# Editing a minibinder against a DUF5615 protein

The target is a DUF5615 domain-containing protein from the Patescibacteria group.

Target sequence: MTLFLLDENLSPHLAIWLRHLGYAAKVARETNLKGRSDEDVVRWAQKHKAVILTSDLDFGEFFYGKSLGAFGVIILRSRSQGIDSFKKILKTLHAGKVLKDKRLISSLLVADENNYRWRKFNIE

Starting binder: SLSEKEKKELKKEILELVAEIEKLRAEGKMDKYDKKYAEELIEIVYEPGVKKFLIELYDMAKEFIDNVKKENANQ

The two are predicted to dock like this:
Amino acid sequence: MTLFLLDENLSPHLAIWLRHLGYAAKVARETNLKGRSDEDVVRWAQKHKAVILTSDLDFGEFFYGKSLGAFGVIILRSRSQGIDSFKKILKTLHAGKVLKDKRLISSLLVADENNYRWRKFNIE
Amino acid sequence: SLSEKEKKELKKEILELVAEIEKLRAEGKMDKYDKKYAEELIEIVYEPGVKKFLIELYDMAKEFIDNVKKENANQ
Repeated sequence: MTLFLLDENLSPHLAIWLRHLGYAAKVARETNLKGRSDEDVVRWAQKHKAVILTSDLDFGEFFYGKSLGAFGVIILRSRSQGIDSFKKILKTLHAGKVLKDKRLISSLLVADENNYRWRKFNIE
Repeated sequence: SLSEKEKKELKKEILELVAEIEKLRAEGKMDKYDKKYAEELIEIVYEPGVKKFLIELYDMAKEFIDNVKKENANQ
């Protein structure tokens, strides 16, 4: 079962919706990550084999920089930054069976309402 | 799936959890992250269509309350 770790800035409504679809989902507040750095969030996700769910592009910099090693993250991009837009993105990914793909734990996805781009972590 | 009677009972239990959240907030037991999360959870309780998510909402509200109490017991 894929575990999603929602960044503290995302609405818990997204976690409720993901749980309703059958995914495990935690908000950073529900862990010891309240107020912790993005690096701490990545390390927690690595330890627990979780996929980070966020709207913060800084996670892409950590992914491409490779300084923290492999991790999984989905960056939600929408003009509105509203809950309905994020739900639409996640619904599309769910319908495409992307959210069940075990390769997510070592991947970067950047998704908006229309498209997503998938990049696997490359050590070399 | 839940019957209408079961939905009514679970909603009642959720409202009791909301009251507990409000009590913890009034007692000063929540930091700024807890307060924001609590406000968002409570908003969901009163949204149209909440009946679809009662189990998940109960679980998350209960988990939140437990975490707040645990944080304060360790002080």

All structures and binding changes here are computational predictions, not experimental observations.

## Helix 3 and the target's I16, R19 and H20

Trial 1 makes the edit E56->Y. The binder's E56 lies against the target's I16, R19 and H20 and hydrogen-bonds to H20. Predicted binding is weaker, and the variant cannot be placed reliably. A bulky, neutral ring may be a poor substitute for the carboxylate. The starting binder remains the parent, the best design so far.

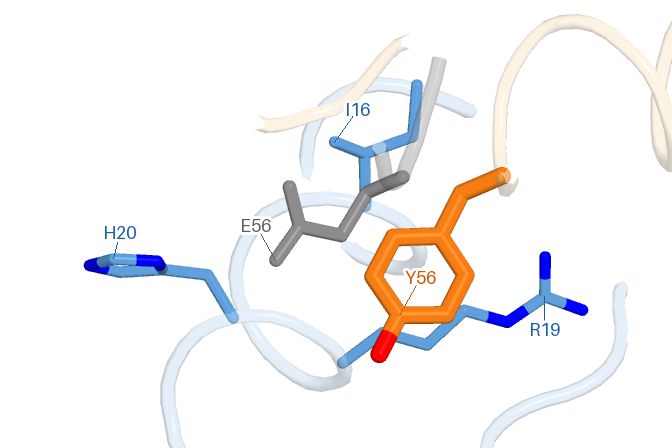
E56->Y beside the target's I16, R19 and H20, with the old side chain gray, the new one orange and target residues blue. The close-ups each come from a single predicted structure, whose polar contacts are dashed; only those that persist from model to model count as bonds in the text.

Trial 2 combines D31->H, E56->M, F64->Q and E71->V. Besides E56, this replaces D31 and E71, which form salt bridges with the target's K34, and F64, which has no lasting target contact. The set is expected to hurt, and its placement is uncertain. Losing acidic groups may be the reason, but no single edit can be blamed.

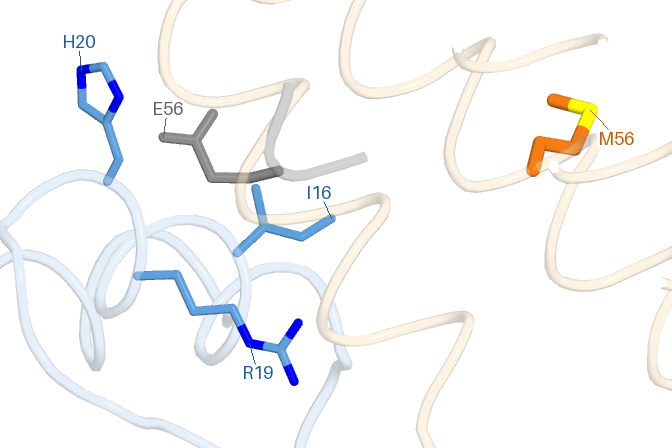
E56->M, overlaid on the parent's pose, with the target's I16, R19 and H20.

## Around the target's R29, E30 and K34

Trial 3 is E63->N, in helix 3. E63 forms a salt bridge with the target's R19 but also sits near its negatively charged E30. Predicted binding is stronger, and this becomes the parent. N63 only grazes E30, and the binder's M60 trades contact with the target's P12 and A15 for E30. Removing the repulsion probably outweighs losing the salt bridge.

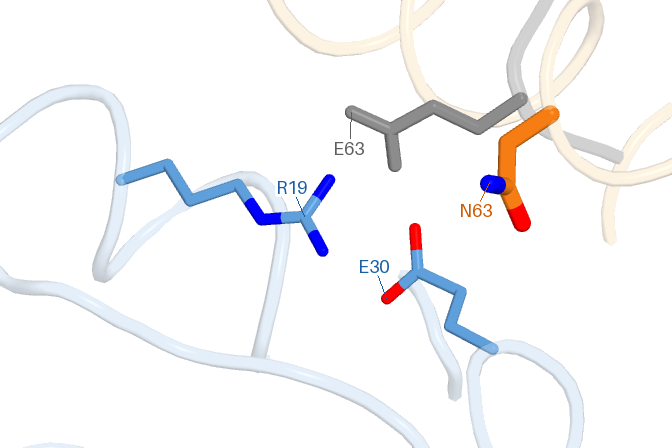
E63->N with the target's R19 and E30.

Trial 4 brings R25->K, K35->Q, K52->E and N67->I. R25 and K35 make no regular target contact, K52 has a backbone hydrogen bond with the target's H20, and N67 brushes its R29 and E30. The combination is expected to help, and all four edits carry forward. The edited positions keep much the same contacts, but the binder's Y33 now meets R29, and N63 hydrogen-bonds to E30. The credit cannot be divided among the edits.

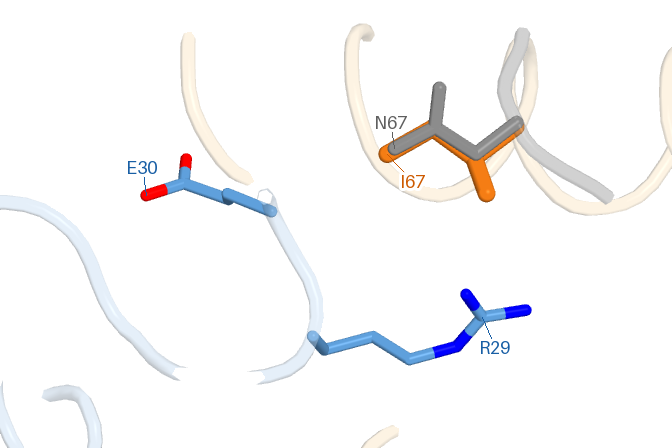
N67->I with the target's R29 and E30.

Trial 5 tries D31->S, Y33->H, E47->Q and E71->D. In the parent, D31 pairs with the target's K34, Y33 rests against its E8, R29 and K34, E47 hydrogen-bonds to H13, and E71 now pairs with R29. Predicted binding is much weaker, with no dependable placement. Shorter or uncharged replacements may loosen both ends of the interface at once.

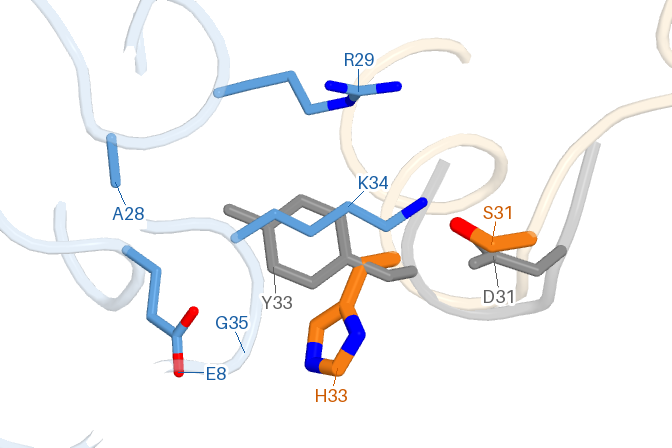
Y33->H and D31->S, overlaid on the parent's pose, with the target's E8, A28, R29, K34 and G35.

Trial 6 is F64->M, at a ring that now leans on the target's R29. The edit is expected to hurt. M64 keeps no consistent contact, perhaps because a flexible chain lacks the flat face that suits arginine.

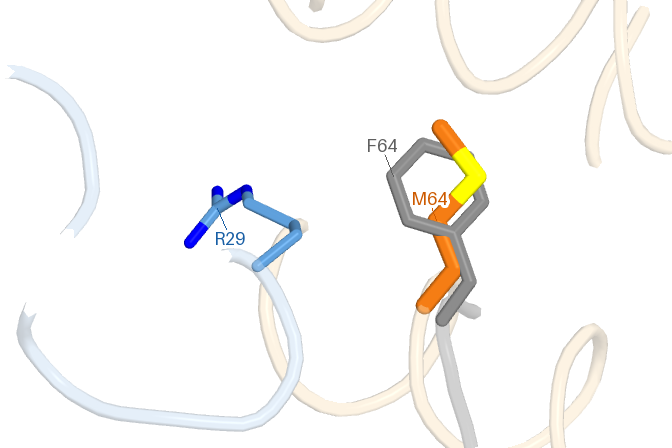
F64->M with the target's R29.

## Acidic side chains along the binding face

In trial 7, E56->W replaces the glutamate nestled against the target's I16, R19 and H20. Predicted binding falls sharply. W56 touches only R19 and the binder shifts, its I44, F53 and L57 losing contact with P12, W17 and I16, respectively. The large ring probably does not fit.

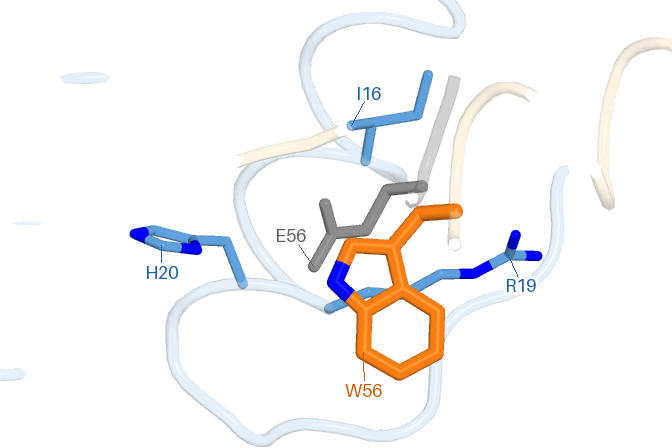
E56->W with the target's I16, R19 and H20.

Trial 8 groups D34->K, E40->S, E47->D and E56->L. The binder's D34 forms salt bridges with the target's R29 and K34, while E40 touches P12, and E47 and E56 hydrogen-bond to H13 and H20. The set is expected to hurt badly, and no trustworthy structure of the complex emerges. Putting lysine opposite positive charges is a plausible cause, though it is not tested alone.

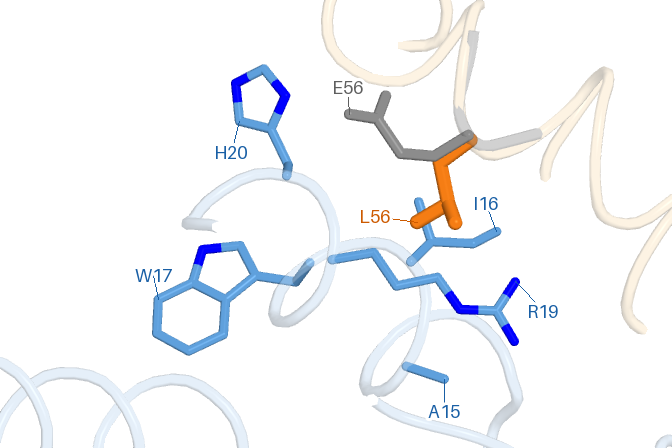
E56->L, overlaid on the parent's pose, with the target's A15, I16, W17, R19 and H20.

Trial 9 makes E71->V alone, at the helix 3 glutamate paired with the target's R29. Predicted binding is far weaker. The short, nonpolar V71 has no stable target contact, and the binder's Y33 loses touch with E8. The salt bridge likely anchors this end of the helix.

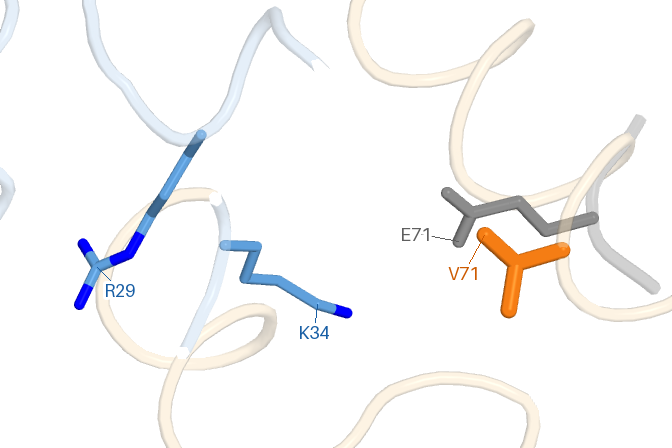
E71->V with the target's R29 and K34.

Trial 10, E56->N, returns to the hydrogen-bond partner of the target's H20. This is expected to hurt greatly. N56 reaches R19 but no longer I16 or H20, suggesting that polarity is not enough without glutamate's length or charge.

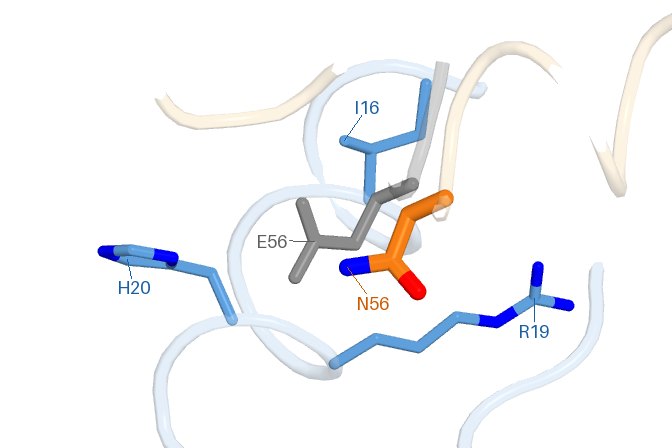
E56->N with the target's I16, R19 and H20.

## In and around the contact helices

Trial 11 is A61->L, at a helix 3 position with no persistent target contact. Predicted binding is stronger, making this the new parent. L61 also stays off the target, but the binder's Y33 gains a hydrogen bond to the target's E8. Leucine may improve packing within the binder, although the contacts do not establish that.

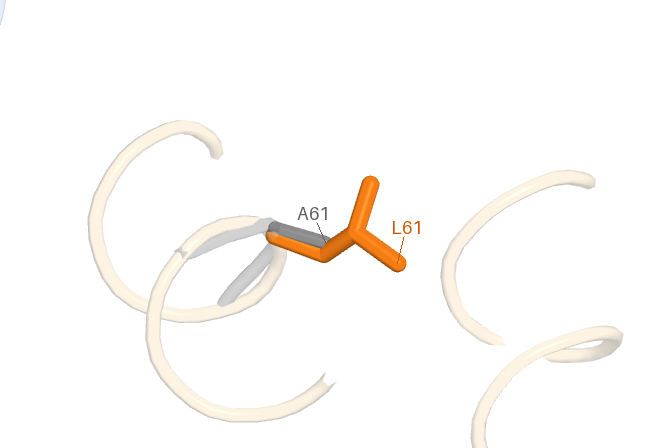
A61->L, with no target residue close enough to draw.

Trial 12, F64->L, again replaces the ring against the target's R29. Binding is predicted to weaken. L64 only skims R29, and the binder's N63 loses its hydrogen bond to E30. As with methionine, a greasy side chain seems unable to stand in for an aromatic one.

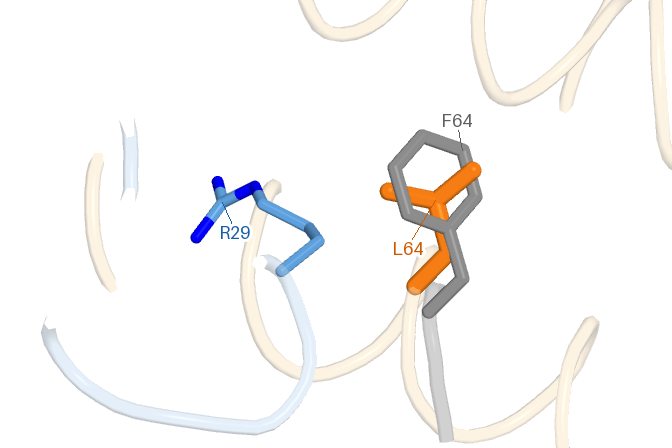
F64->L with the target's R29.

Trial 13 makes E39->D in helix 2, where E39 has no sustained target contact. Predicted binding is about the same, and the parent stays. D39 keeps the charge and likewise stays clear of the target.

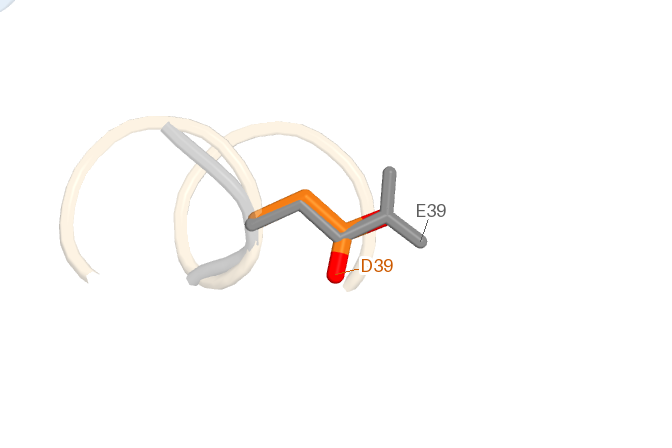
E39->D, with no target residue near enough to show.

Trial 14 is F53->Y, at a ring lying against the target's I16, W17 and H20. It is expected to make little difference and is not kept. Y53 touches the same residues, so the ring probably does the work, with or without a hydroxyl.

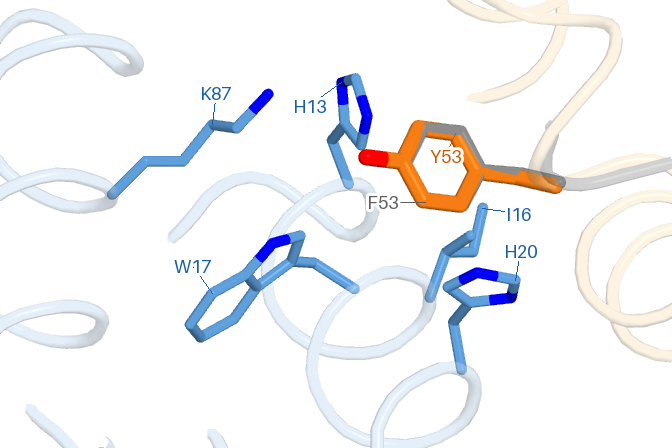
F53->Y with the target's H13, I16, W17, H20 and K87.

## Helix 3, from the target's R29 to H20

Trial 15 makes V68->D, where the valine lightly touches the target's R29. Predicted binding is much weaker. D68 also only grazes R29, forming no salt bridge, while the binder's Y33 loses its hydrogen bond to E8, and I44 and L57 slip from P12 and I16. A charge here may disturb the binder's own packing.

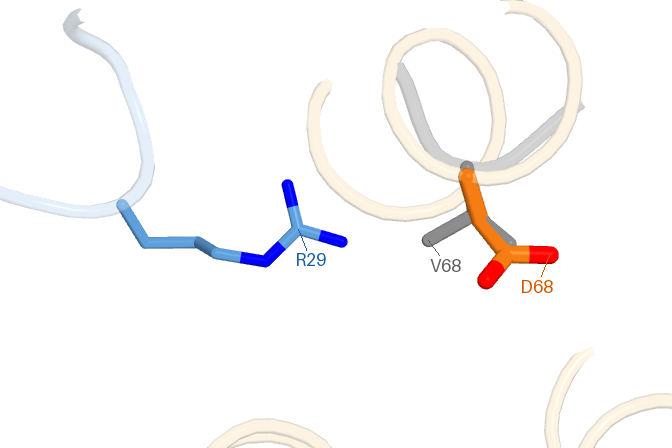
V68->D with the target's R29.

Trial 16, E56->R, reverses the charge that lies against the target's I16, R19 and H20. The expected harm is large, and the binding arrangement becomes uncertain. Repulsion from R19 probably compounds the loss of the carboxylate.

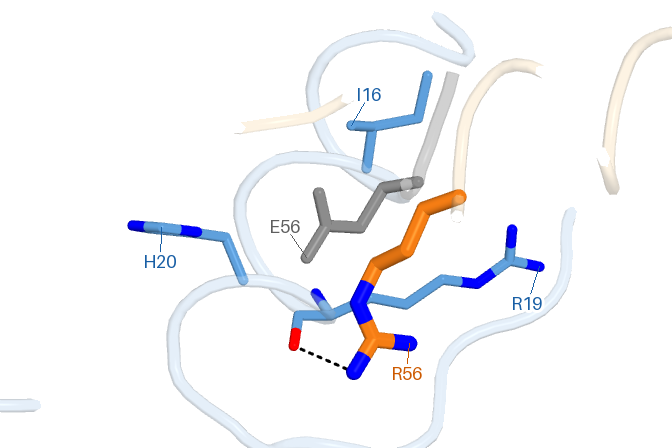
E56->R with the target's I16, R19 and H20.

Trial 17 makes E56->L by itself, at the same spot against the target's I16, R19 and H20. Predicted binding is far weaker. L56 touches all of them but cannot hydrogen-bond to H20, and the binder's E52 loses its backbone bond to H20 too. Filling the space is apparently not enough.

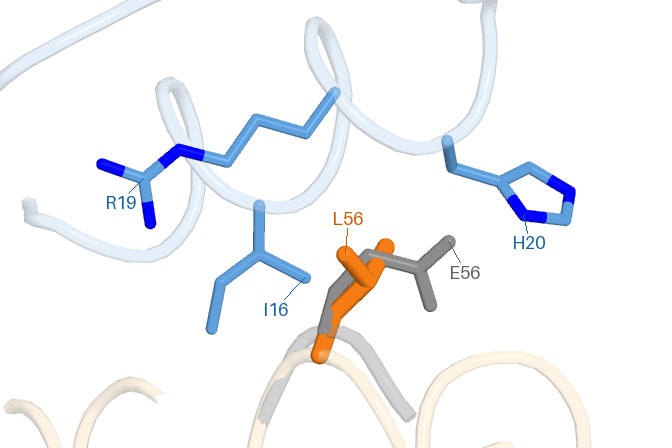
E56->L with the target's I16, R19 and H20.

## The interface as a whole

The best design comes from trial 11 and carries R25->K, K35->Q, K52->E, A61->L, E63->N and N67->I. Its predicted binding is far stronger than the starting binder's, and its interface is modelled with confidence.

Final binder: SLSEKEKKELKKEILELVAEIEKLKAEGKMDKYDQKYAEELIEIVYEPGVKEFLIELYDMLKNFIDIVKKENANQ

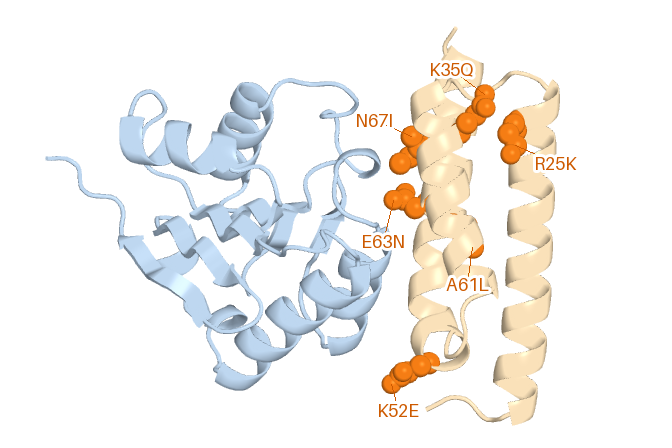
The final complex, with the target pale blue, the binder pale orange and side chains that differ from the start as orange spheres.

The predictions favor a binder that covers the target's P12, I16 and W17 with nonpolar surface and meets the surrounding basic residues with acids. The binder's Y37, L41, I44, F53, L57 and M60 supply that surface, with either phenylalanine or tyrosine serving at 53. Y33 and E47 add hydrogen bonds to the target's E8 and H13, and D31 and D34 pair with its K34, though these positions are only edited in groups.

The clearest predicted preferences are for glutamate at binder position 56, facing the target's H20, and for glutamate at 71 and phenylalanine at 64, both against its R29. Neutral asparagine is favored over glutamate at 63, beside the target's E30. Leucine is favored over alanine at 61, even without touching the target.

The predictions argue against bulky, short, nonpolar or positive substitutes for E56, removing the acid at 71, losing the ring at 64, and replacing V68 with aspartate.